# Substitutions in a nanobody against a diguanylate cyclase

The target, a diguanylate cyclase from Pseudomonadota, possibly a single domain of it: MLMIDVDHFKTINDEDGHEAGDRALRGLAQTLGQTVRATDLAGRWGGEEFLVICPETGPGGALTLAETLRGRVEGADFGLPRRVTVSIGVASSHAGIALDALLRDADAALYRAKAAGRNRVATTRPSAEPAG

The starting nanobody: QVQLVETGGGLVQAGGSLRLSCVASGGTFSRFIMGWFRQAPGKERDFVAGIVVLLGLTYYQDSVKGRFTISRDNAKNTVYLQMNSLKPEDTAVYYCKANSIITKGNPEYYEVWGRGTLVTVSS

A model of the two together, with the target as the first chain:
């Protein structure tokens, strides 16, 4: 599970206007559609966050997906006067973990990504060994 | 086209309960992320609760956690908001929202709002 937030979204709306904010969200949605796998789903969650659910992706694959998404957003041209970046929290299920707990873990990881300076991926756990 | 119709609003005393319903027509119900928002007079719309319809995964604003429950009935294309232990601060127009999910190669990204249903909680 990935929890995604557009960095400085309030600033985009306040300084570049709500149309710019909407363009940033639509650009993120298009990037998600180009990046997720056929078995994944994404969508806007709550206020301005996006959720990605990847049921057939292990912890290493989820981290790779998150970093690919972050990099694609950073490199994309959204037609805006400022660069758009995202912060991403990644949480993976263990046996017996409820979906509620997974959502909380992803949100906590997102908070750490923001606190660490934004435009990055954070996890709730030490990295797993790469599957290769 | 997707349309959302909210029902179940009304006047209730503090400590009481109401159940709101949001019937979705058009589109594919299981492919929505749906939620409830509320707007008190002179304030912006605030998130209340959300559900990923396909998975039944729910999320709540802290101020309603433990008092409100969002749920779905796939057979009726309906999302519910069960509101218990209501407070005067819960007085607002409650709106249902649906977002299309984003999948690989799907260019469709949209959101739809219902017209709202008024909830008044008297002291």
């Amino acid at each position: 599970m990935l929890m995604i937030d557009v960095d400085h979204f309030k600033t985009i709306n306040d300084e570049d206007g709500h149309e710019a904010g909407d363009r940033a969200l639509r650009g993120l949605a298009q990037t998600l559609g180009q990046t997720v796998r056929a078995t994944d789903l994404a969508g806007r969650w709550g206020g301005e966050e996006f959720l990605v659910i990847c049921p057939e992706t292990g912890p290493g694959g989820a981290l790779t997906l998150a970093e690919t998404l972050r990099g694609r957003v950073e490199g994309a041209d959204f037609g805006l006067p400022r660069r758009v970046t995202v912060s991403i929290g990644v949480a993976s299920s263990h046996a017996g973990i409820a979906l509620d707990a997974l959502l909380r873990d992803a949100d906590a990881a997102l908070y750490r990504a923001k606190a660490a300076g934004r435009n990055r991926v954070a996890t709730t756990r030490p990295s797993a060994e790469p599957a290769g | 086209q997707v349309q959302l119709v909210e029902t179940g609003g009304g006047l209730v005393q503090a400590g009481g309960s109401l159940r709101l319903s949001c019937v979705a027509s058009g589109g594919t119900f299981s492919r929505f992320i749906m939620g409830w928002f509320r707007q008190a007079p002179g304030k912006e719309r605030d998130f209340v609760a959300g559900i990923v319809v396909l998975l039944g995964l729910t999320y709540y604003q802290d101020s309603v956690k433990g008092r409100f429950t969002i749920s779905r009935d796939n057979a009726k294309n309906t999302v519910y908001l069960q509101m218990n232990s209501l407070k005067p601060e819960d007085t607002a127009v409650y709106y249902c929202k649906a977002n299309s999910i984003i999948t690989k190669g799907n260019p469709e990204y949209y959101e739809v709002w219902g017209r709202g249903t008024l909830v008044t909680v008297s002291s």

Numbering runs sequentially along each chain, not by an antibody scheme. The target site comprised strand residues Leu41 to Trp45, Phe50 and Ile53, helical stretches around Ala29 and Leu99, and nearby loops. Initially, the binder's CDR2 lay against target Trp45, Ile53, Leu99 and Leu103, while CDR3 reached target Ala29, Phe50 and Arg44. All structures and effects here were predicted by computer and evaluated at the interface, not measured.

## Trial 1: Leu54Pro, Leu57Met, Ile102Leu

Together these gave a predicted loss, with no reliable placement of the binder. In CDR2, Leu54 had grazed target Leu41 and Leu57 had rested against target Leu99. CDR3's Ile102 had filled a hydrophobic patch of target Ala29, Leu32, Ala42 and Phe50, with a backbone hydrogen bond to Ala42. Any of the three could have been responsible.

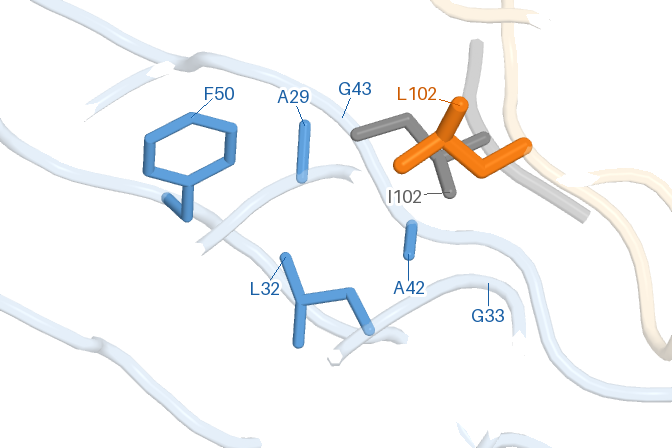
Ile102Leu near target Ala29, Leu32, Ala42 and Phe50, with the old side chain gray, the new one orange and target residues blue. Throughout, dashed lines are the polar contacts of just the one model drawn; the text goes by what most predictions agree on, which may be fewer bonds.

## Trial 2: Tyr59Asp

The modelled interface improved, and this became the parent sequence. In CDR2, aspartate touched target Trp45 and Leu103 just as tyrosine had. The contacts did not explain the gain, but an aromatic ring was evidently unnecessary here.

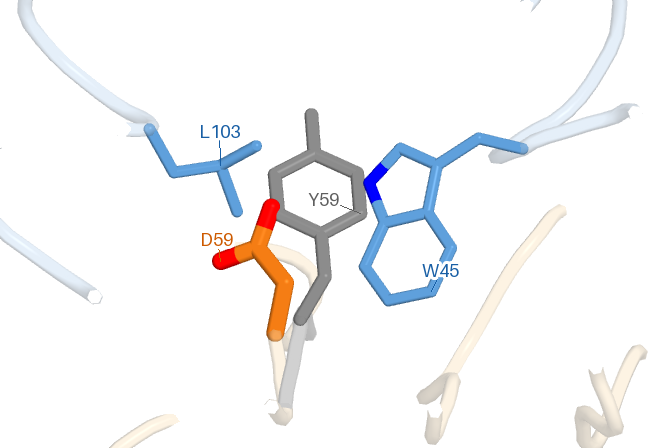
Tyr59Asp beside target Trp45 and Leu103.

## Trial 3: Gly50Glu, Ile51Asn, Gly105Ala

Computed binding went down sharply. In CDR2, Glu50 pressed against target Trp45, which glycine had only brushed, while Asn51 lost isoleucine's faint contact with it. In CDR3, Ala105 lacked glycine's backbone hydrogen bond to target Gly33, and neighbouring Lys104 left target Val36, Arg37 and Ala38. Replacing two glycines may have strained the loops, though neither was tested alone.

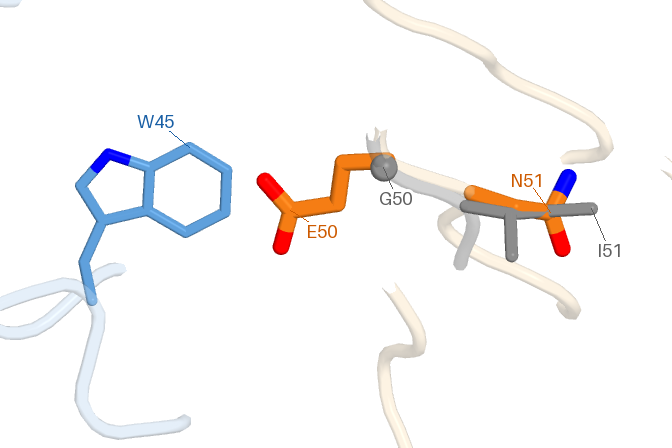
Gly50Glu and Ile51Asn near target Trp45, with the old binder laid onto the new pose.

## Trial 4: Tyr109Val

This CDR3 variant scored below the parent sequence. Tyrosine had spanned target Ala29, Arg44 and Phe50, whereas valine reached only Ala29. Binder Asn99 also lost its hydrogen bond to the backbone of target Arg44. Valine was probably too short to support that part of the interface.

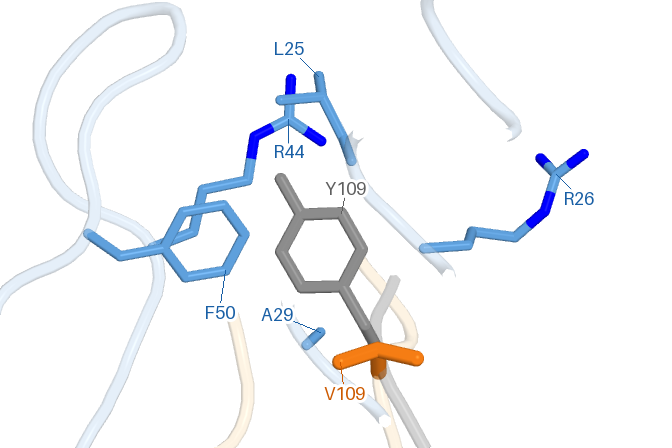
Tyr109Val with target Ala29, Arg44 and Phe50.

## Trial 5: Leu57Ile, Asn99Tyr, Pro107His

The modelled interface deteriorated badly, and the binder's position became uncertain. Leu57 had contacted target Leu99, while in CDR3, Asn99 had bonded to the target's Arg44 backbone and Pro107 had leaned on target Gln30. The three effects could not be separated.

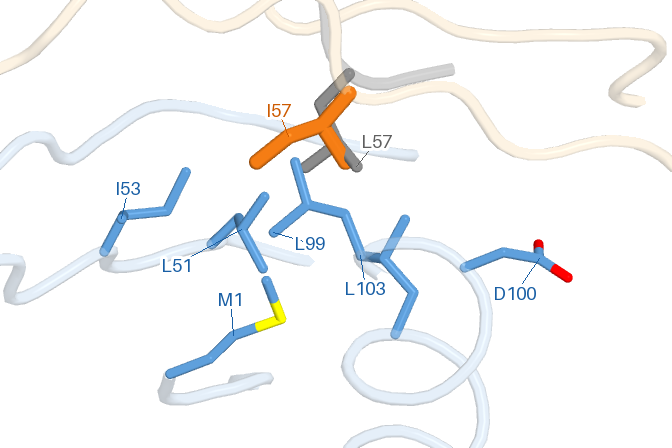
Leu57Ile among target Ile53, Leu99 and Leu103.

## Trial 6: Asn99Trp

This single substitution brought a large predicted loss, again without a trustworthy pose. Asparagine's small amide suited a close approach to the target's Arg44 backbone, where a bulky indole probably could not fit. That also made Asn99Tyr a plausible culprit in trial 5.

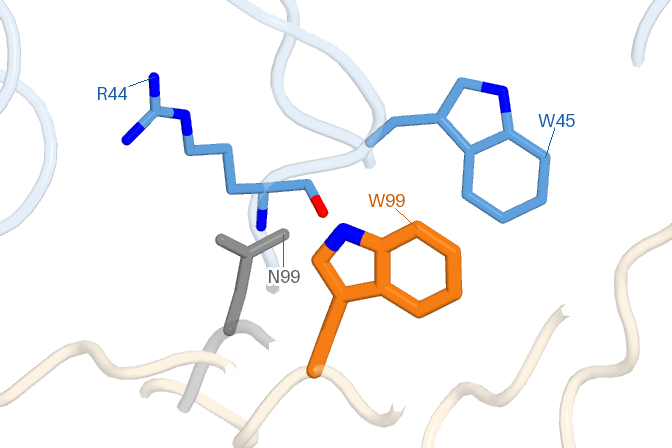
Asn99Trp next to target Arg44 and Trp45.

## Trial 7: Glu111Asp

Shortening this CDR3 side chain was predicted to diminish binding greatly. Glutamate had formed a salt bridge with target Arg44, but aspartate made only marginal contact. The charge was the same, so the missing methylene apparently left the carboxylate out of reach.

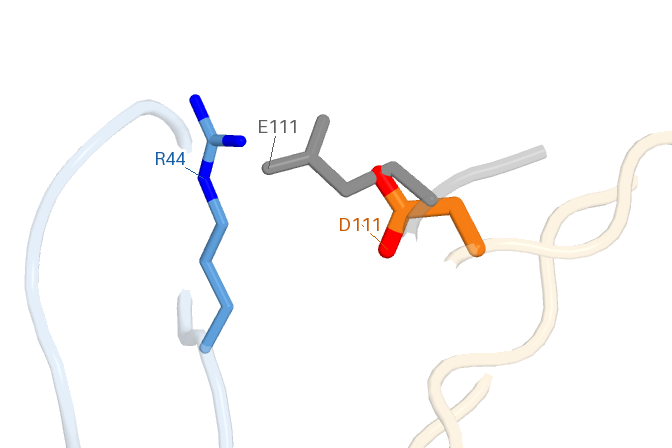
Glu111Asp facing target Arg44.

## Trial 8: Ile51Val

Computed binding was about unchanged, and the parent sequence stayed. Both side chains only skimmed target Trp45, so the lost carbon probably contributed little. A new backbone hydrogen bond between binder Tyr109 and target Arg26 brought no clear benefit.

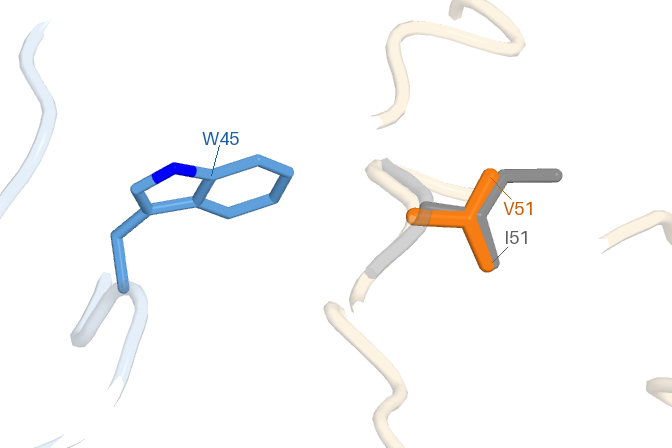
Ile51Val near target Trp45.

## Trial 9: Pro107Ser

The variant scored level with the parent sequence and was not kept. Serine lay against target Gln30 as proline had, suggesting that this contact did not require proline's rigid ring.

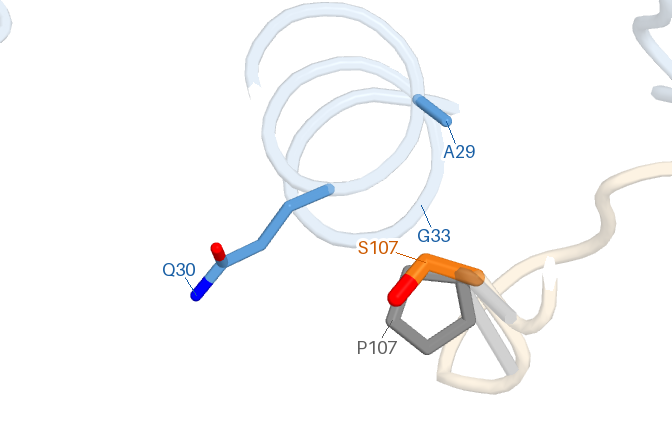
Pro107Ser alongside target Ala29, Gln30 and Gly33.

## Trial 10: Asp59Gln, Ile102Thr, Tyr109Leu

This combination produced a large predicted gain and became the parent sequence. Gln59 kept the contact with target Trp45, gave up target Leu103, and added hydrogen bonds to Trp45 and the target's Gly46 backbone. Leu109 retained only target Arg44. Thr102 left the hydrophobic patch and merely grazed target Gly33.

In the new model, binder Ile101 occupied that patch and made the backbone hydrogen bond to target Ala42, suggesting that CDR3 had slipped by one residue. Binder Lys104 left the target's Val36 to Ala38 loop. In CDR1, Arg31 gained hydrogen bonds to the backbone of target Ala38 and Asp40, and Ile33 reached target Leu41. No single substitution could be credited with this rearrangement.

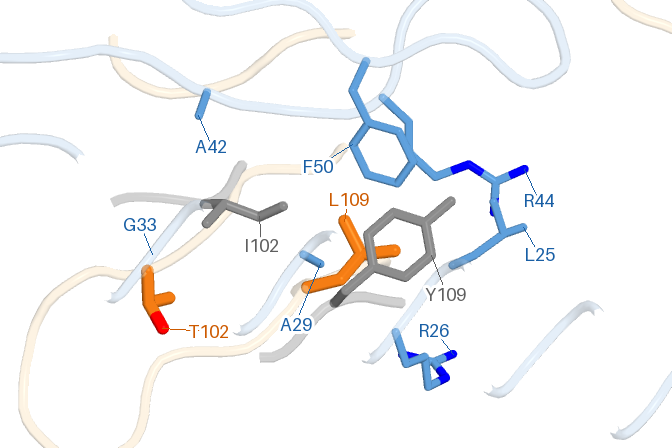
Ile102Thr and Tyr109Leu with target Ala29, Gly33, Ala42, Arg44 and Phe50.

## Trial 11: Leu57Asn

Computed binding went down. Asparagine still touched target Leu99 and even added a hydrogen bond to its backbone. That bond presumably did not repay the cost of putting a polar amide against a nonpolar surface.

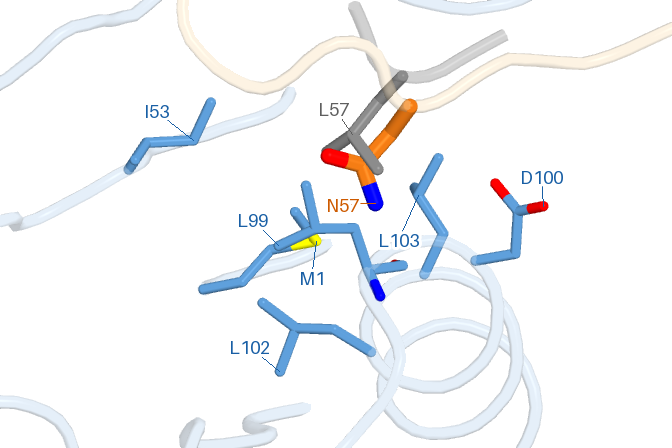
Leu57Asn near target Ile53, Leu99 and Leu103.

## Trial 12: Gln59Asn

The modelled interface held roughly steady, and Gln59 was retained. The shorter amide stayed against target Trp45 but lost the hydrogen bonds to it and to target Gly46. Those bonds were therefore unlikely to be the main source of the gain in trial 10.

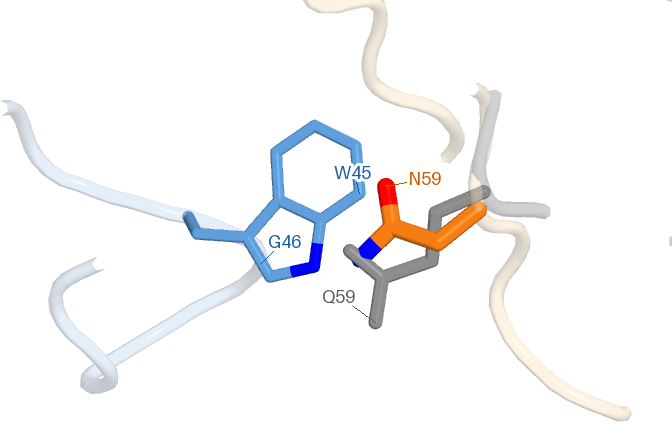
Gln59Asn beside target Trp45 and Gly46.

## Trial 13: Asn106Lys

There was no appreciable predicted change, so the parent sequence stood. In CDR3, asparagine had hydrogen-bonded to target Gln30, which lysine hardly reached. Such bonds can be worth little when water can replace them.

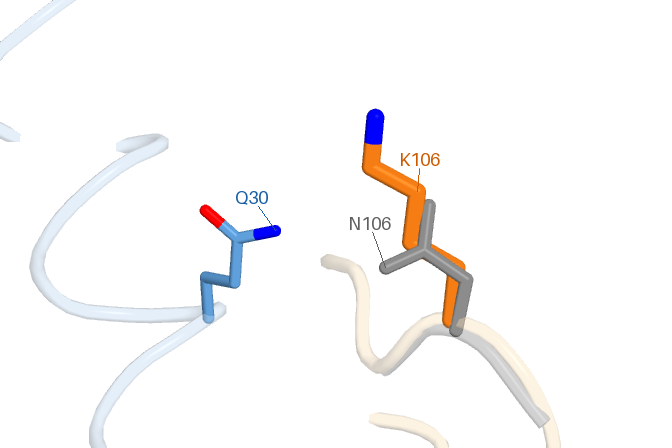
Asn106Lys near target Gln30.

## Trial 14: Gln59Tyr, Asn99Ser, Thr102Leu

These substitutions scored far below the parent sequence. Tyr59 touched target Trp45 without glutamine's hydrogen bonds. Ser99 preserved the bond to the target's Arg44 backbone but lost target Gly43, while Leu102, like threonine, only brushed target Gly33. Binder Val52 also lost target Ile53. Tyrosine's poorer showing in trial 2 made it a suspect, though not a proven cause.

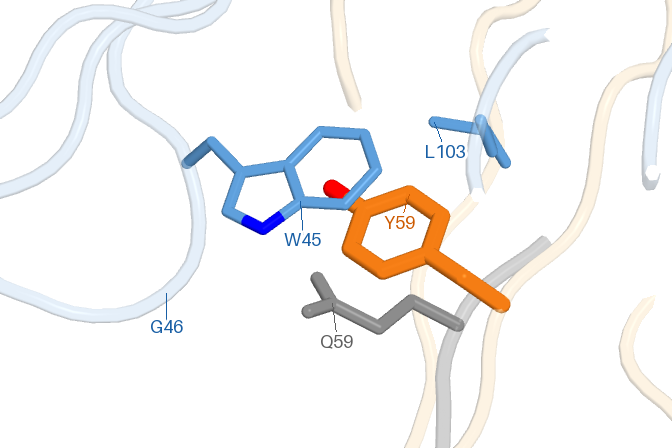
Gln59Tyr with target Trp45, Gly46 and Leu103.

## Trial 15: Leu55Val, Thr58Leu, Gln59Leu

This CDR2 trio was predicted to diminish binding. Position 55 traded target Ile53 for target Leu99, position 58 remained peripheral, and Leu59 met target Trp45 without hydrogen bonding. Binder Phe47, in the framework, lost target Gly46, and binder Asn99 lost target Gly43. The cost may have been spread across these changes.

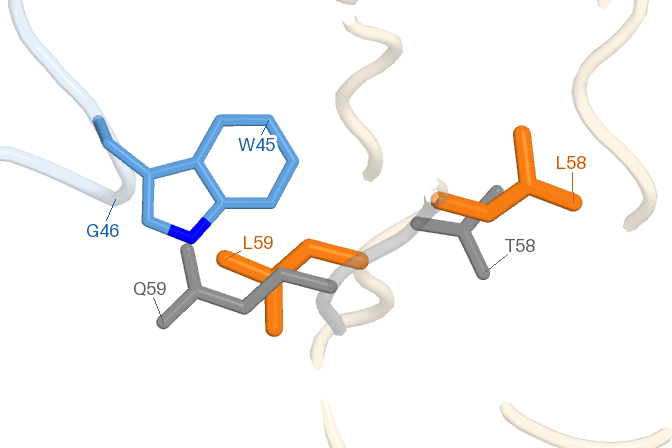
Gln59Leu and Thr58Leu near target Trp45 and Gly46.

## Trial 16: Ile101Arg

The modelled interface deteriorated markedly. Isoleucine had nestled among target Ala29, Leu32, Ala42, Gly43 and Phe50. Arginine instead hydrogen-bonded to the backbone of target Gly33 and Val36, abandoning both the patch and the Ala42 bond. A long, charged side chain apparently could not replace that hydrophobic anchor.

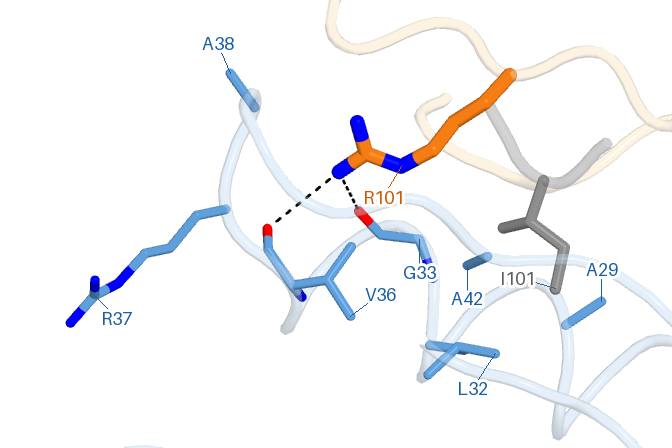
Ile101Arg with target Ala29, Leu32, Gly33, Val36 and Ala42.

## Trial 17: Ile101Pro

Proline here also caused a large predicted loss. It left the patch and made only a glancing contact with target Asp40, while binder Gln59 lost its bond to target Gly46. Proline has no backbone NH and resists strand-like pairing, which probably compounded the loss of isoleucine's packing.

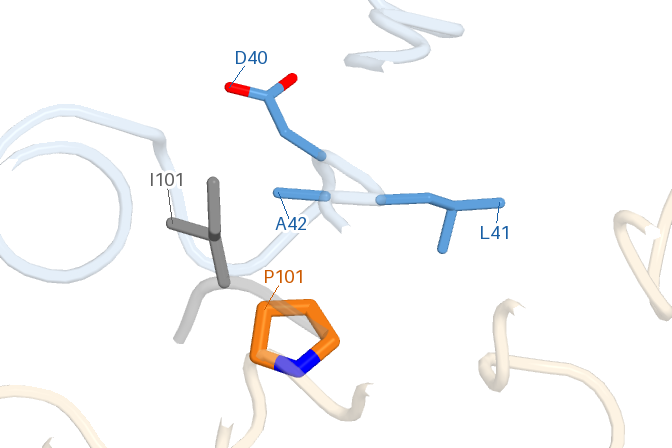
Ile101Pro near target Asp40, Leu41 and Ala42, with the old binder laid onto the new pose.

## The resulting design

The best design was that of trial 10, carrying Tyr59Gln, Ile102Thr and Tyr109Leu. It scored far above the start, with a confidently modelled interface.

Its sequence: QVQLVETGGGLVQAGGSLRLSCVASGGTFSRFIMGWFRQAPGKERDFVAGIVVLLGLTQYQDSVKGRFTISRDNAKNTVYLQMNSLKPEDTAVYYCKANSITTKGNPELYEVWGRGTLVTVSS

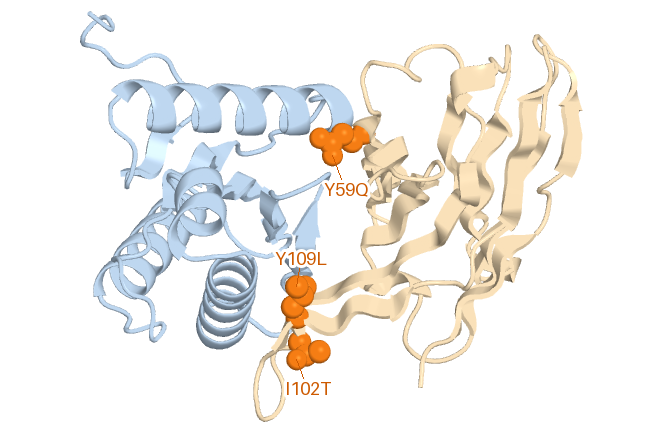
The whole final complex, with the target pale blue, the binder pale orange and side chains that differ from the start as orange spheres.

## What this target wants

The predictions favored a hydrophobic CDR3 anchor, here Ile101, in the patch of target Ala29, Leu32, Ala42 and Phe50, with a backbone free to bond to Ala42. Around target Arg44, they favored glutamate's reach at binder position 111, a compact asparagine at 99, and probably a side chain longer than valine at 109.

In CDR2, the models preferred leucine at 57 against target Leu99 and a modest polar residue, glutamine or asparagine, at 59 beside target Trp45. Binder Arg31, Ile33 and Val52 added contacts but were never varied. Binder positions 51, 106 and 107 tolerated the single substitutions tried.

The predictions argued against arginine or proline at the anchor, bulky aromatics at 99, a shorter acid at 111, and trading hydrophobic packing for an extra hydrogen bond.